# Interface mutations in a minibinder against a Mesorhizobium DUF2513 protein

The starting design was a helical minibinder of 77 residues, modelled with its second and third helices lying against a DUF2513 domain-containing protein from an unclassified Mesorhizobium.

Target sequence, possibly one domain of the protein: MPTLSDSYEVIGRILAKLILNGLRRQELEAKPIYSENYPTGDDVHHFVDVMEWLRAEGLVTVLSQNIAGGYFGAQLTAKGIVAIEKGSFNGSSSIRETVEARPGGLTSDNYGKIGSFVGGLIGGFAQSAQ

Starting design: MPERIKEIFRELFPEALENLNEEEIDRTIEQVYDIFEAYPDNPDSEDFKGFLSVAQYIFGKYDPDKFYKFADAIKKQ

Folding the sequences together gives this model.
């Protein structure tokens, strides 16, 4: 069963892929997110859960979703761009700067830190709206 | 992937291809095909049950017989 920490890592990996393609819409699927062989059905389900959370929170938009748990035309929203540009992520560095500095990939721990930072931002947005 | 497999998929799952353009349809069939090659066609396998769980989650319903027919078509190629 995936934990919130597992979800944070998946969030970080998805956001990194979106950052590295700029505003160009791209296909996302579970396989490249999980660096093993083919992901299990539970892994694909978890990937879809995270994507739907990102969409519901207004960070990511997609053009379509398919039966395999893949997405077409995925792109950061304006709210997503604000989140990844926050300079308080790592000292004075934003998520975008951190990802672009290592286009070949980050560690699982660093992806998890990206996810938890974004989770905190969304929690803060919800608090302010009350 | 053989063109016959694409034709069979389109007949079995027309609702799954709704609102997709031709390139997206090809990618979708390719993704499902790869899943079925990675999973055994045994209905009790954890991997196959995992895929059915994803399909049910996304579409809210699925017909297991259609998935078995698709798996059978792949085996016969």
């Amino acid at each position: 069963m995936p934990t919130l920490s597992d979800s944070y890592e998946v969030i970080g990996r998805i956001l990194a892929k979106l950052i590295l393609n700029g505003l160009r819409r791209q296909e996302l699927e579970a396989k490249p997110i999980y660096s093993e062989n083919y992901p299990t059905g539970d892994d694909v389900h978890h990937f879809v859960d995270v994507m739907e959370w990102l969409r519901a929170e207004g960070l990511v938009t997609v053009l379509s979703q398919n039966i395999a748990g893949g997405y077409f035309g995925a792109q950061l929203t304006a709210k997503g761009i604000v989140a990844i540009e926050k300079g308080s992520f790592n000292g004075s560095s934003s998520i975008r700067e951190t990802v672009e500095a290592r286009p070949g990939g980050l560690t699982s721990d660093n992806y998890g830190k990206i996810g938890s930072f974004v989770g905190g931002l969304i929690g803060g947005f919800a608090q302010s709206a009350q | 992937m053989p063109e016959r497999i694409k034709e069979i998929f389109r007949e079995l799952f027309p609702e799954a291809l709704e609102n997709l353009n031709e390139e997206e349809i090809d990618r979708t069939i390719e993704q499902v095909y790869d899943i079925f090659e990675a999973y055994p066609d045994n209905p009790d396998s954890e991997d196959f049950k995992g895929f059915l769980s994803v399909a049910q989650y996304i579409f809210g319903k699925y017909d297991p017989d259609k998935f078995y027919k698709f798996a059978d078509a792949i085996k016969k190629q």

On binder helix 2, Arg27 formed salt bridges with target Glu27 and Glu29, while Thr28 and Gln31 hydrogen-bonded to target Asn66. Helix 3 rested on target Val44, His45 and Val48. Binder Phe13, Ala16, Phe59 and Phe67 gathered around the target's loop residue Ile67, and binder Leu20 and Glu24 lay against target Phe72.

All structures and changes in binding described here were computed rather than measured. Each variant was built on, and compared with, the best binder so far, called the template.

## 1. Positions 28, 54, 58 and 59

With histidine in place of Thr28, lysine in place of Val54, tyrosine in place of Ile58 and leucine in place of Phe59, the binder was predicted to bind far worse. No reliable pose emerged. Losing the threonine's hydrogen bond to target Asn66, or bringing a charge near target Val44, may have contributed.

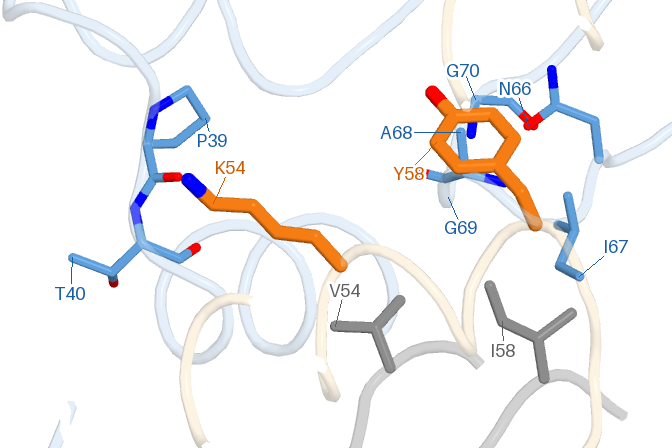
Tyrosine in place of Ile58 and lysine in place of Val54, overlaid on the template's pose near target Asn66 and Ile67, with old side chains gray, new ones orange and target residues blue. Dashes in these pictures mark polar contacts in a single prediction; the text counts only contacts that most of the models share.

## 2. Positions 9, 24, 57 and 58

Leucine in place of Phe9, methionine in place of Glu24, phenylalanine in place of Tyr57 and alanine in place of Ile58 gave much lower predicted affinity. Met24 still met target Phe72, but Phe57 only grazed target Val48 and Ala58 lost it altogether. Thinner coverage of that hydrophobic surface was a plausible cost.

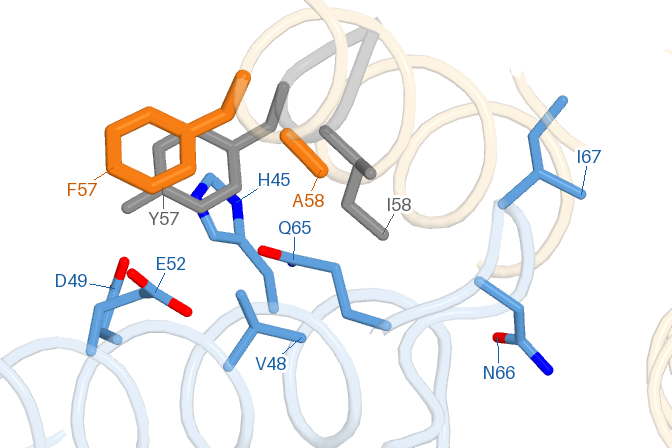
Phenylalanine in place of Tyr57 and alanine in place of Ile58, near target Val48, Glu52 and Gln65.

## 3. Positions 31 and 51

Methionine in place of Gln31, with aspartate in place of Phe51, came out far behind in the prediction. The binder could not be placed confidently. Methionine cannot reproduce the glutamine's hydrogen bonds, but the likelier liability was a carboxylate where the phenylalanine had bordered nonpolar target Ile67.

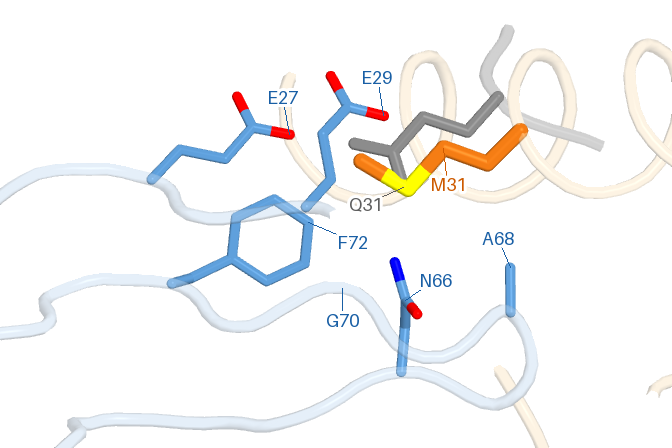
Methionine in place of Gln31, near target Glu27, Glu29 and Asn66.

## 4. Positions 31 and 34

A variant with tyrosine in place of Gln31 and alanine in place of Asp34 underperformed badly in silico. Its pose was uncertain, so the cause remained open. The glutamine had hydrogen-bonded to target Glu27 and Asn66, whereas the aspartate had merely brushed target Tyr38.

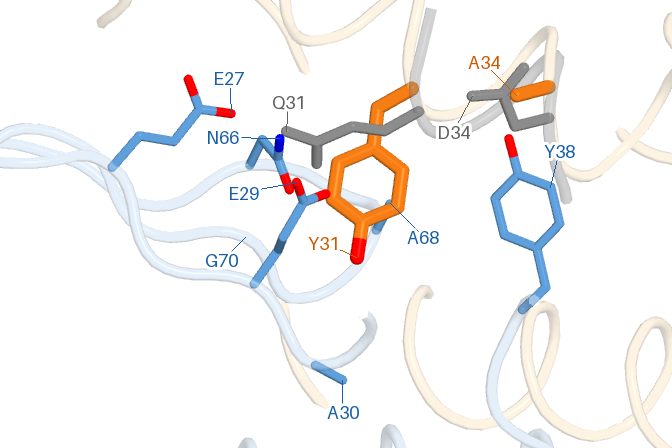
Tyrosine in place of Gln31 and alanine in place of Asp34, near target Glu27, Tyr38 and Asn66.

## 5. Positions 24 and 51

Aspartate in place of Glu24 and leucine in place of Phe51 left predicted affinity about level, and the template stood. The shorter acid still reached target Phe72, and Leu51 settled against target Ala68. Both positions apparently tolerated a smaller side chain of similar character.

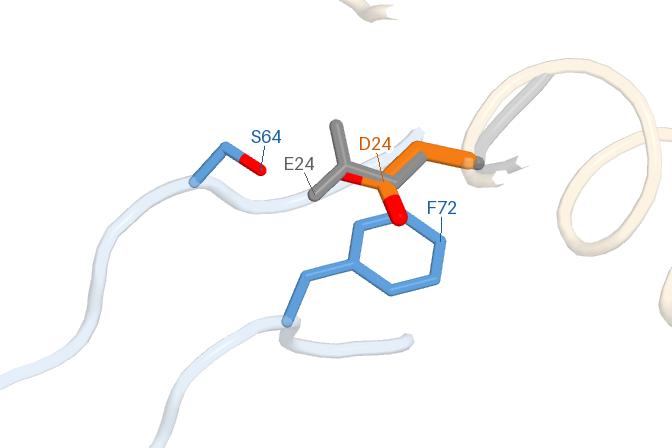
Aspartate in place of Glu24, beside target Ser64 and Phe72.

## 6. Positions 28 and 39

Alanine in place of Thr28, with aspartate in place of Tyr39, was expected to hurt binding greatly. The mutations removed side chains that had hydrogen-bonded to target Asn66 and the backbone of target Pro39, respectively. Either loss could have mattered, but no dependable pose was available to distinguish them.

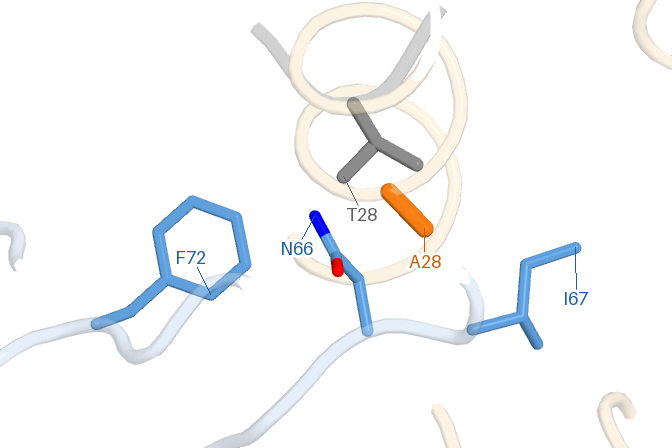
Alanine in place of Thr28, near target Asn66, Ile67 and Phe72.

## 7. Positions 9 and 27

With alanine in place of Phe9 and tyrosine in place of Arg27, predicted affinity was far lower. The binding mode was unresolved. A neutral tyrosine cannot form the arginine's salt bridges to target Glu27 and Glu29, and removing the phenylalanine, which hardly met the target, may have disturbed the binder's own packing.

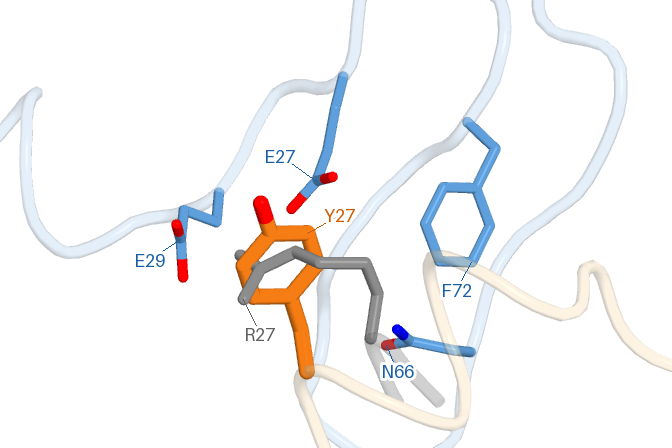
Tyrosine in place of Arg27, overlaid on the template's pose near target Glu27, Glu29 and Phe72.

## 8. Positions 24, 57, 58 and 59

Aspartate in place of Glu24, phenylalanine in place of Tyr57, methionine in place of Ile58 and leucine in place of Phe59 roughly matched the template in silico and were not adopted. Met58 kept target Val48 and Gln65 and extended to target Asn66, Gly69 and Tyr71. Leu59 retained target Ile67 but lost Asn66. Wider contact at one position did not ensure a net gain.

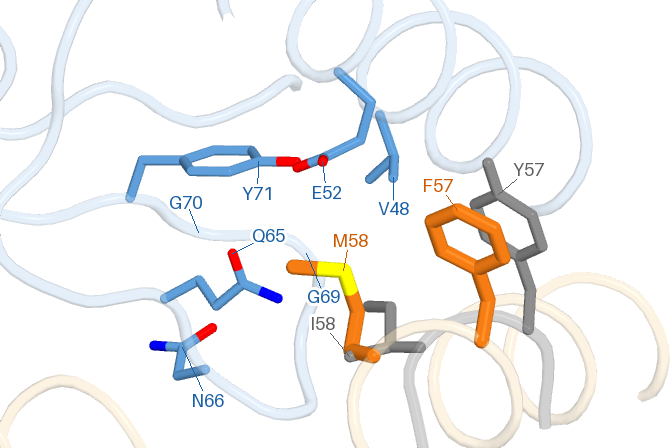
Methionine in place of Ile58 and phenylalanine in place of Tyr57, near target Val48, Glu52 and Gln65.

## 9. Positions 16 and 20

Serine in place of Ala16 and proline in place of Leu20 came out behind in the prediction. Ser16 only skimmed target Ile67, and Pro20 lost target Phe72. New contacts elsewhere, including a hydrogen bond from binder Glu24 to target Ser64, seemingly failed to repay the lost hydrophobic packing.

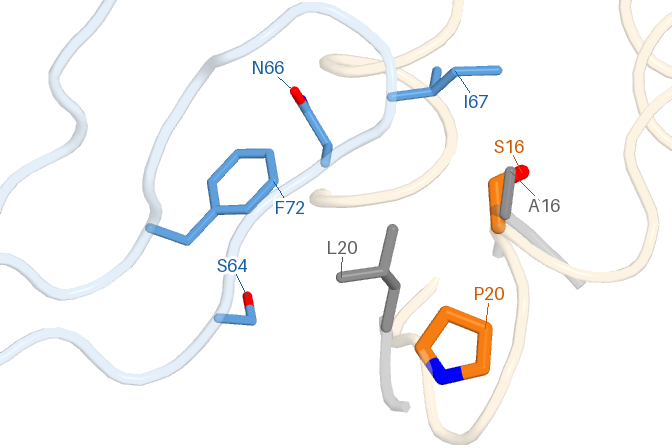
Serine in place of Ala16 and proline in place of Leu20, near target Ile67 and Phe72.

## 10. Positions 50 and 54

The variant with serine in place of Gly50 and methionine in place of Val54 was predicted to bind better and became the template. Where glycine had offered little, Ser50 hydrogen-bonded to target Asp42 and His45. The longer Met54 kept target His45 and exchanged target Val44 for Val48 and Gly69. Elsewhere, binder Asp34 gained a salt bridge to target Lys31 and binder Ile35 met target Val44, while binder Tyr57 left target Val48. Both added polar bonding and greater nonpolar reach may have helped.

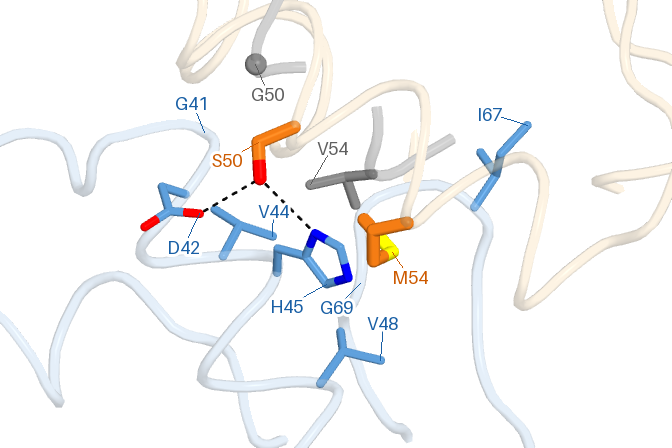
Methionine in place of Val54 and serine in place of Gly50, near target Asp42, His45 and Val48.

## 11. Positions 24, 28, 34 and 53

Valine in place of both Glu24 and Thr28, tyrosine in place of Asp34 and asparagine in place of Ser53 sharply lowered predicted affinity. No trustworthy complex was obtained. Val28 lacked the hydroxyl for bonding to target Asn66, and Tyr34 lacked the charge for pairing with target Lys31, either of which might have been costly.

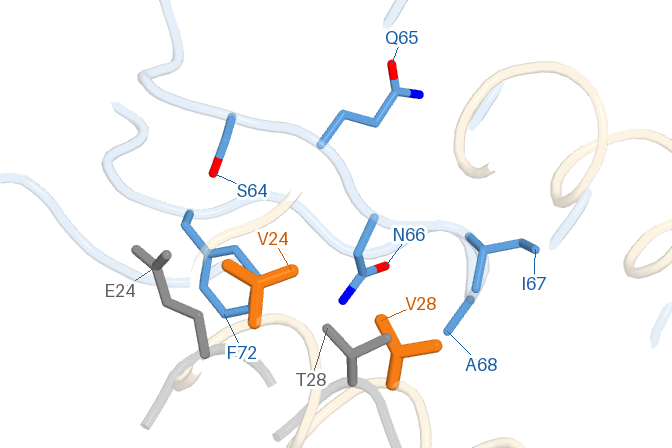
Valine in place of Thr28 and Glu24, overlaid on the template's pose near target Ser64, Asn66 and Phe72.

## 12. Positions 34 and 47

Isoleucine in place of Asp34, with glutamate in place of Asp47, underperformed by a wide margin in silico. Ile34 stayed against target Tyr38 but gave up the salt bridge to target Lys31, and Glu47 lost target Thr40. The result suggested that nonpolar contact could not replace the charge pair, although neither mutation was tested alone.

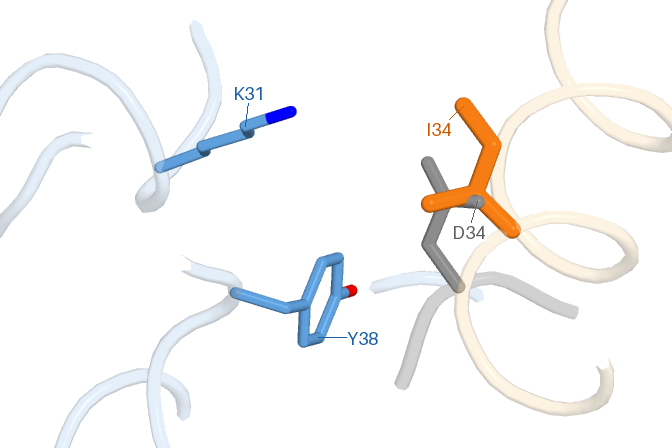
Isoleucine in place of Asp34, beside target Lys31 and Tyr38.

## 13. Positions 9 and 24

With leucine in place of Phe9 and valine in place of Glu24, the binder was predicted to bind much worse. Its placement was unreliable, and the modest former contacts with target Ile67 and Phe72 did not explain the decline. Poorer packing or helix stability within the binder was one possibility.

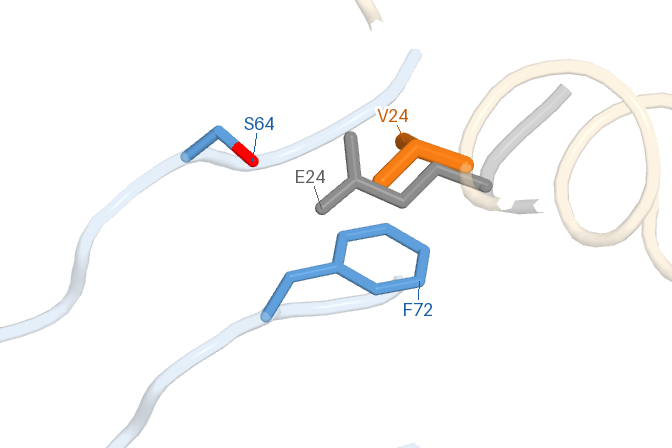
Valine in place of Glu24, beside target Ser64 and Phe72.

## 14. Positions 31, 32, 42 and 58

Methionine in place of Gln31, alanine in place of Val32, aspartate in place of Asn42 and lysine in place of Ile58 made no clear difference to predicted binding, so the template was retained. Met31 traded hydrogen bonds for broader packing that included target Gly70 and Phe72. Lys58 kept target Val48 and formed a salt bridge with target Glu52, but approached the like charge of target Arg55. Gains and losses may have cancelled.

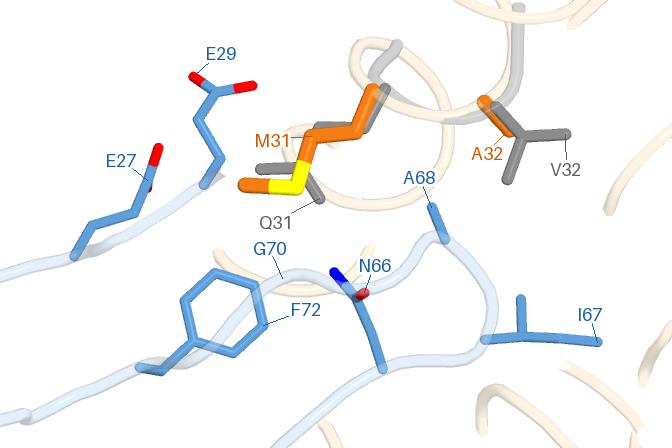
Methionine in place of Gln31 and alanine in place of Val32, near target Glu27, Ala68 and Phe72.

## 15. Positions 31 and 54

Tryptophan in place of Gln31 and serine in place of Met54 came out far behind in the prediction. Trp31 made extensive contact, including a hydrogen bond to target Glu29, but Ser54 lost the packing against target His45, Val48 and Gly69. The salt bridge to target Lys31 also vanished. These losses probably outweighed whatever the large ring offered.

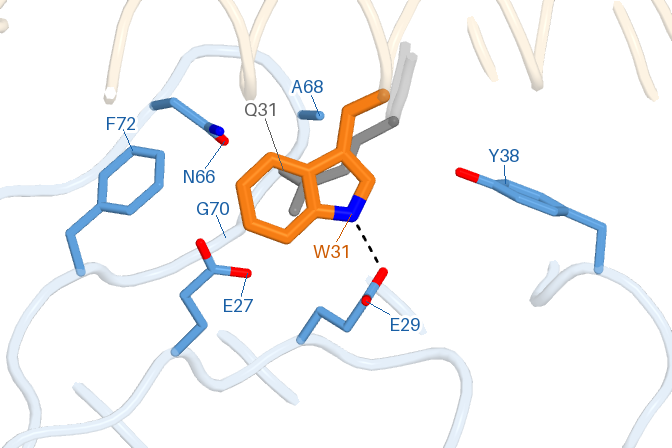
Tryptophan in place of Gln31, near target Glu27, Glu29 and Phe72.

## 16. Positions 13 and 34

Predicted affinity was lower with tryptophan in place of Phe13 and glutamate in place of Asp34. Trp13 still met target Ile67, and Glu34 preserved the salt bridge to target Lys31 but left target Tyr38. The acid's length may therefore have mattered, although the bulkier ring could equally have been responsible.

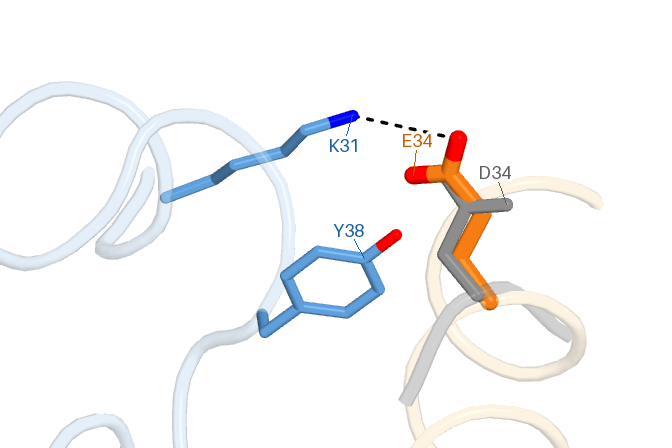
Glutamate in place of Asp34, beside target Lys31 and Tyr38.

## 17. Positions 27 and 33

Lysine in place of Arg27, with arginine in place of Tyr33, was expected to hurt binding. Lys27 maintained the salt bridges to target Glu27 and Glu29, and position 33 stayed clear of the target, so local contacts gave no explanation. Further away, binder Ser50 lost its hydrogen bond to target Asp42.

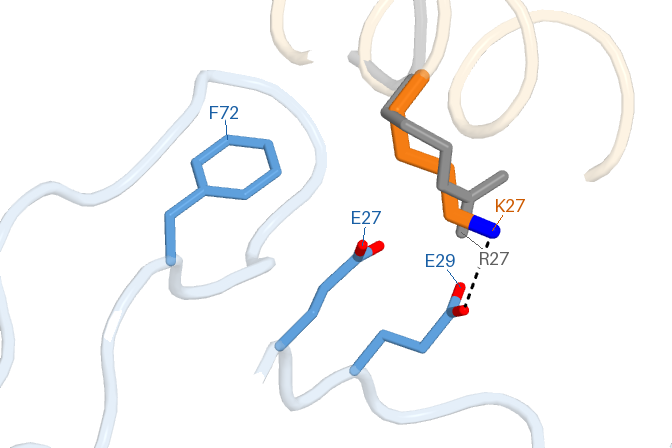
Lysine in place of Arg27, near target Glu27, Glu29 and Phe72.

## 18. Positions 20 and 57

Phenylalanine in place of Leu20 and arginine in place of Tyr57 outperformed the template in silico, and both were carried forward. Phe20 kept target Phe72 and spread onto target Ser64 and Asn66. Arg57 formed a salt bridge with target Asp49, whereas the template's tyrosine had no lasting contact. The flat ring plausibly suited the strand surface, and the cation the acidic helix.

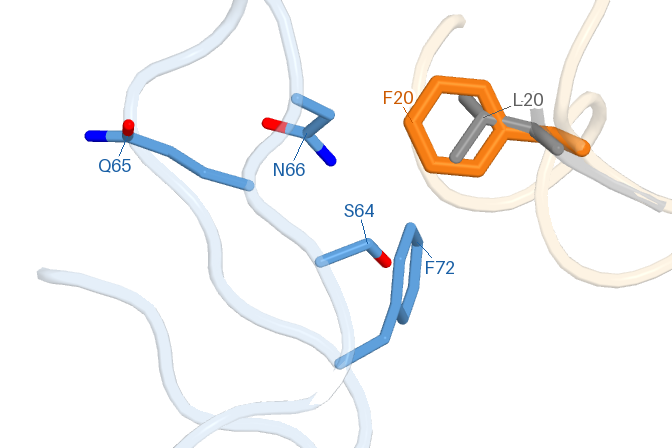
Phenylalanine in place of Leu20, near target Ser64, Asn66 and Phe72.

## 19. Positions 32, 38, 59 and 63

With alanine in place of Val32, glutamine in place of Ala38, asparagine in place of Phe59 and serine in place of Asp63, predicted affinity was higher, and the variant became the template. Gln38 gained a hydrogen bond to the backbone of target Pro39. However, Ala32 scarcely reached target Ala68, Asn59 kept target Ile67 but lost Asn66, and Ser63 lay off the interface. The new bond may have helped, but the contacts explained the gain only partly.

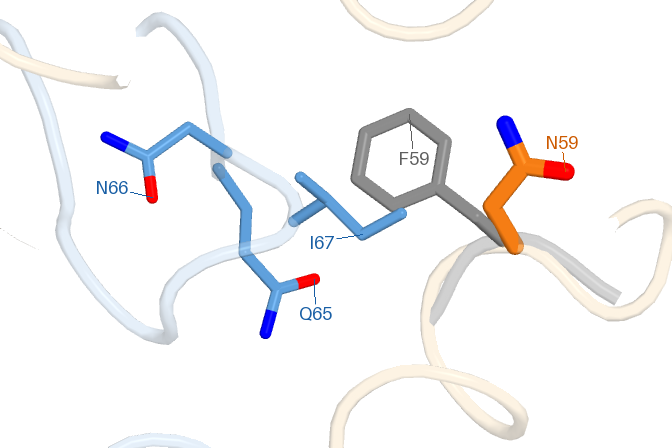
Asparagine in place of Phe59, near target Gln65, Asn66 and Ile67.

## The final design and the target's preferences

Variant 19 was the best design overall and was predicted to bind far better than the start, with a confidently modelled interface. It carried Phe20, Ala32, Gln38, Ser50, Met54, Arg57, Asn59 and Ser63, accumulated from variants 10, 18 and 19.

Final design: MPERIKEIFRELFPEALENFNEEEIDRTIEQAYDIFEQYPDNPDSEDFKSFLSMAQRINGKYSPDKFYKFADAIKKQ

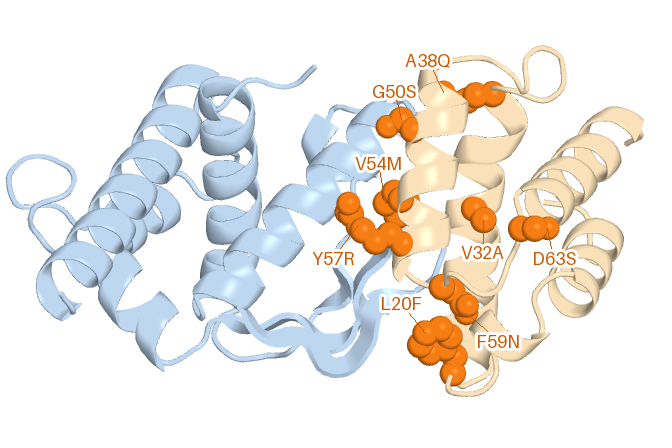
The final complex, with the target pale blue, the binder pale orange and side chains that differ from the start as orange spheres.

Because mutations always came in groups, preferences at single positions remained inferences. On binder helix 2, the predictions favored a polar face: arginine at 27 for target Glu27 and Glu29, threonine at 28 for target Asn66, aspartate at 34 for target Lys31 and Tyr38, and glutamine at 38 for the target backbone. On helix 3, they favored serine at 50 for target Asp42 and His45, a nonpolar residue at 51, methionine at 54 over target Val48, arginine at 57 for target Asp49, and a substantial aliphatic portion at 58. They also favored an aromatic ring at binder position 20 against target Phe72, and mostly nonpolar surroundings for target Ile67.

The predictions disfavored variants that replaced binder Arg27, Thr28 or Asp34, even conservatively, or that shrank binder Phe9, Met54 or Ile58. The same held for variants with proline at binder position 20, a hydrophobic residue at 24, an aromatic ring at 31 or an acid at 51. Overall, they favored extending the interface while preserving the polar anchors of helix 2 and the hydrophobic cover around them.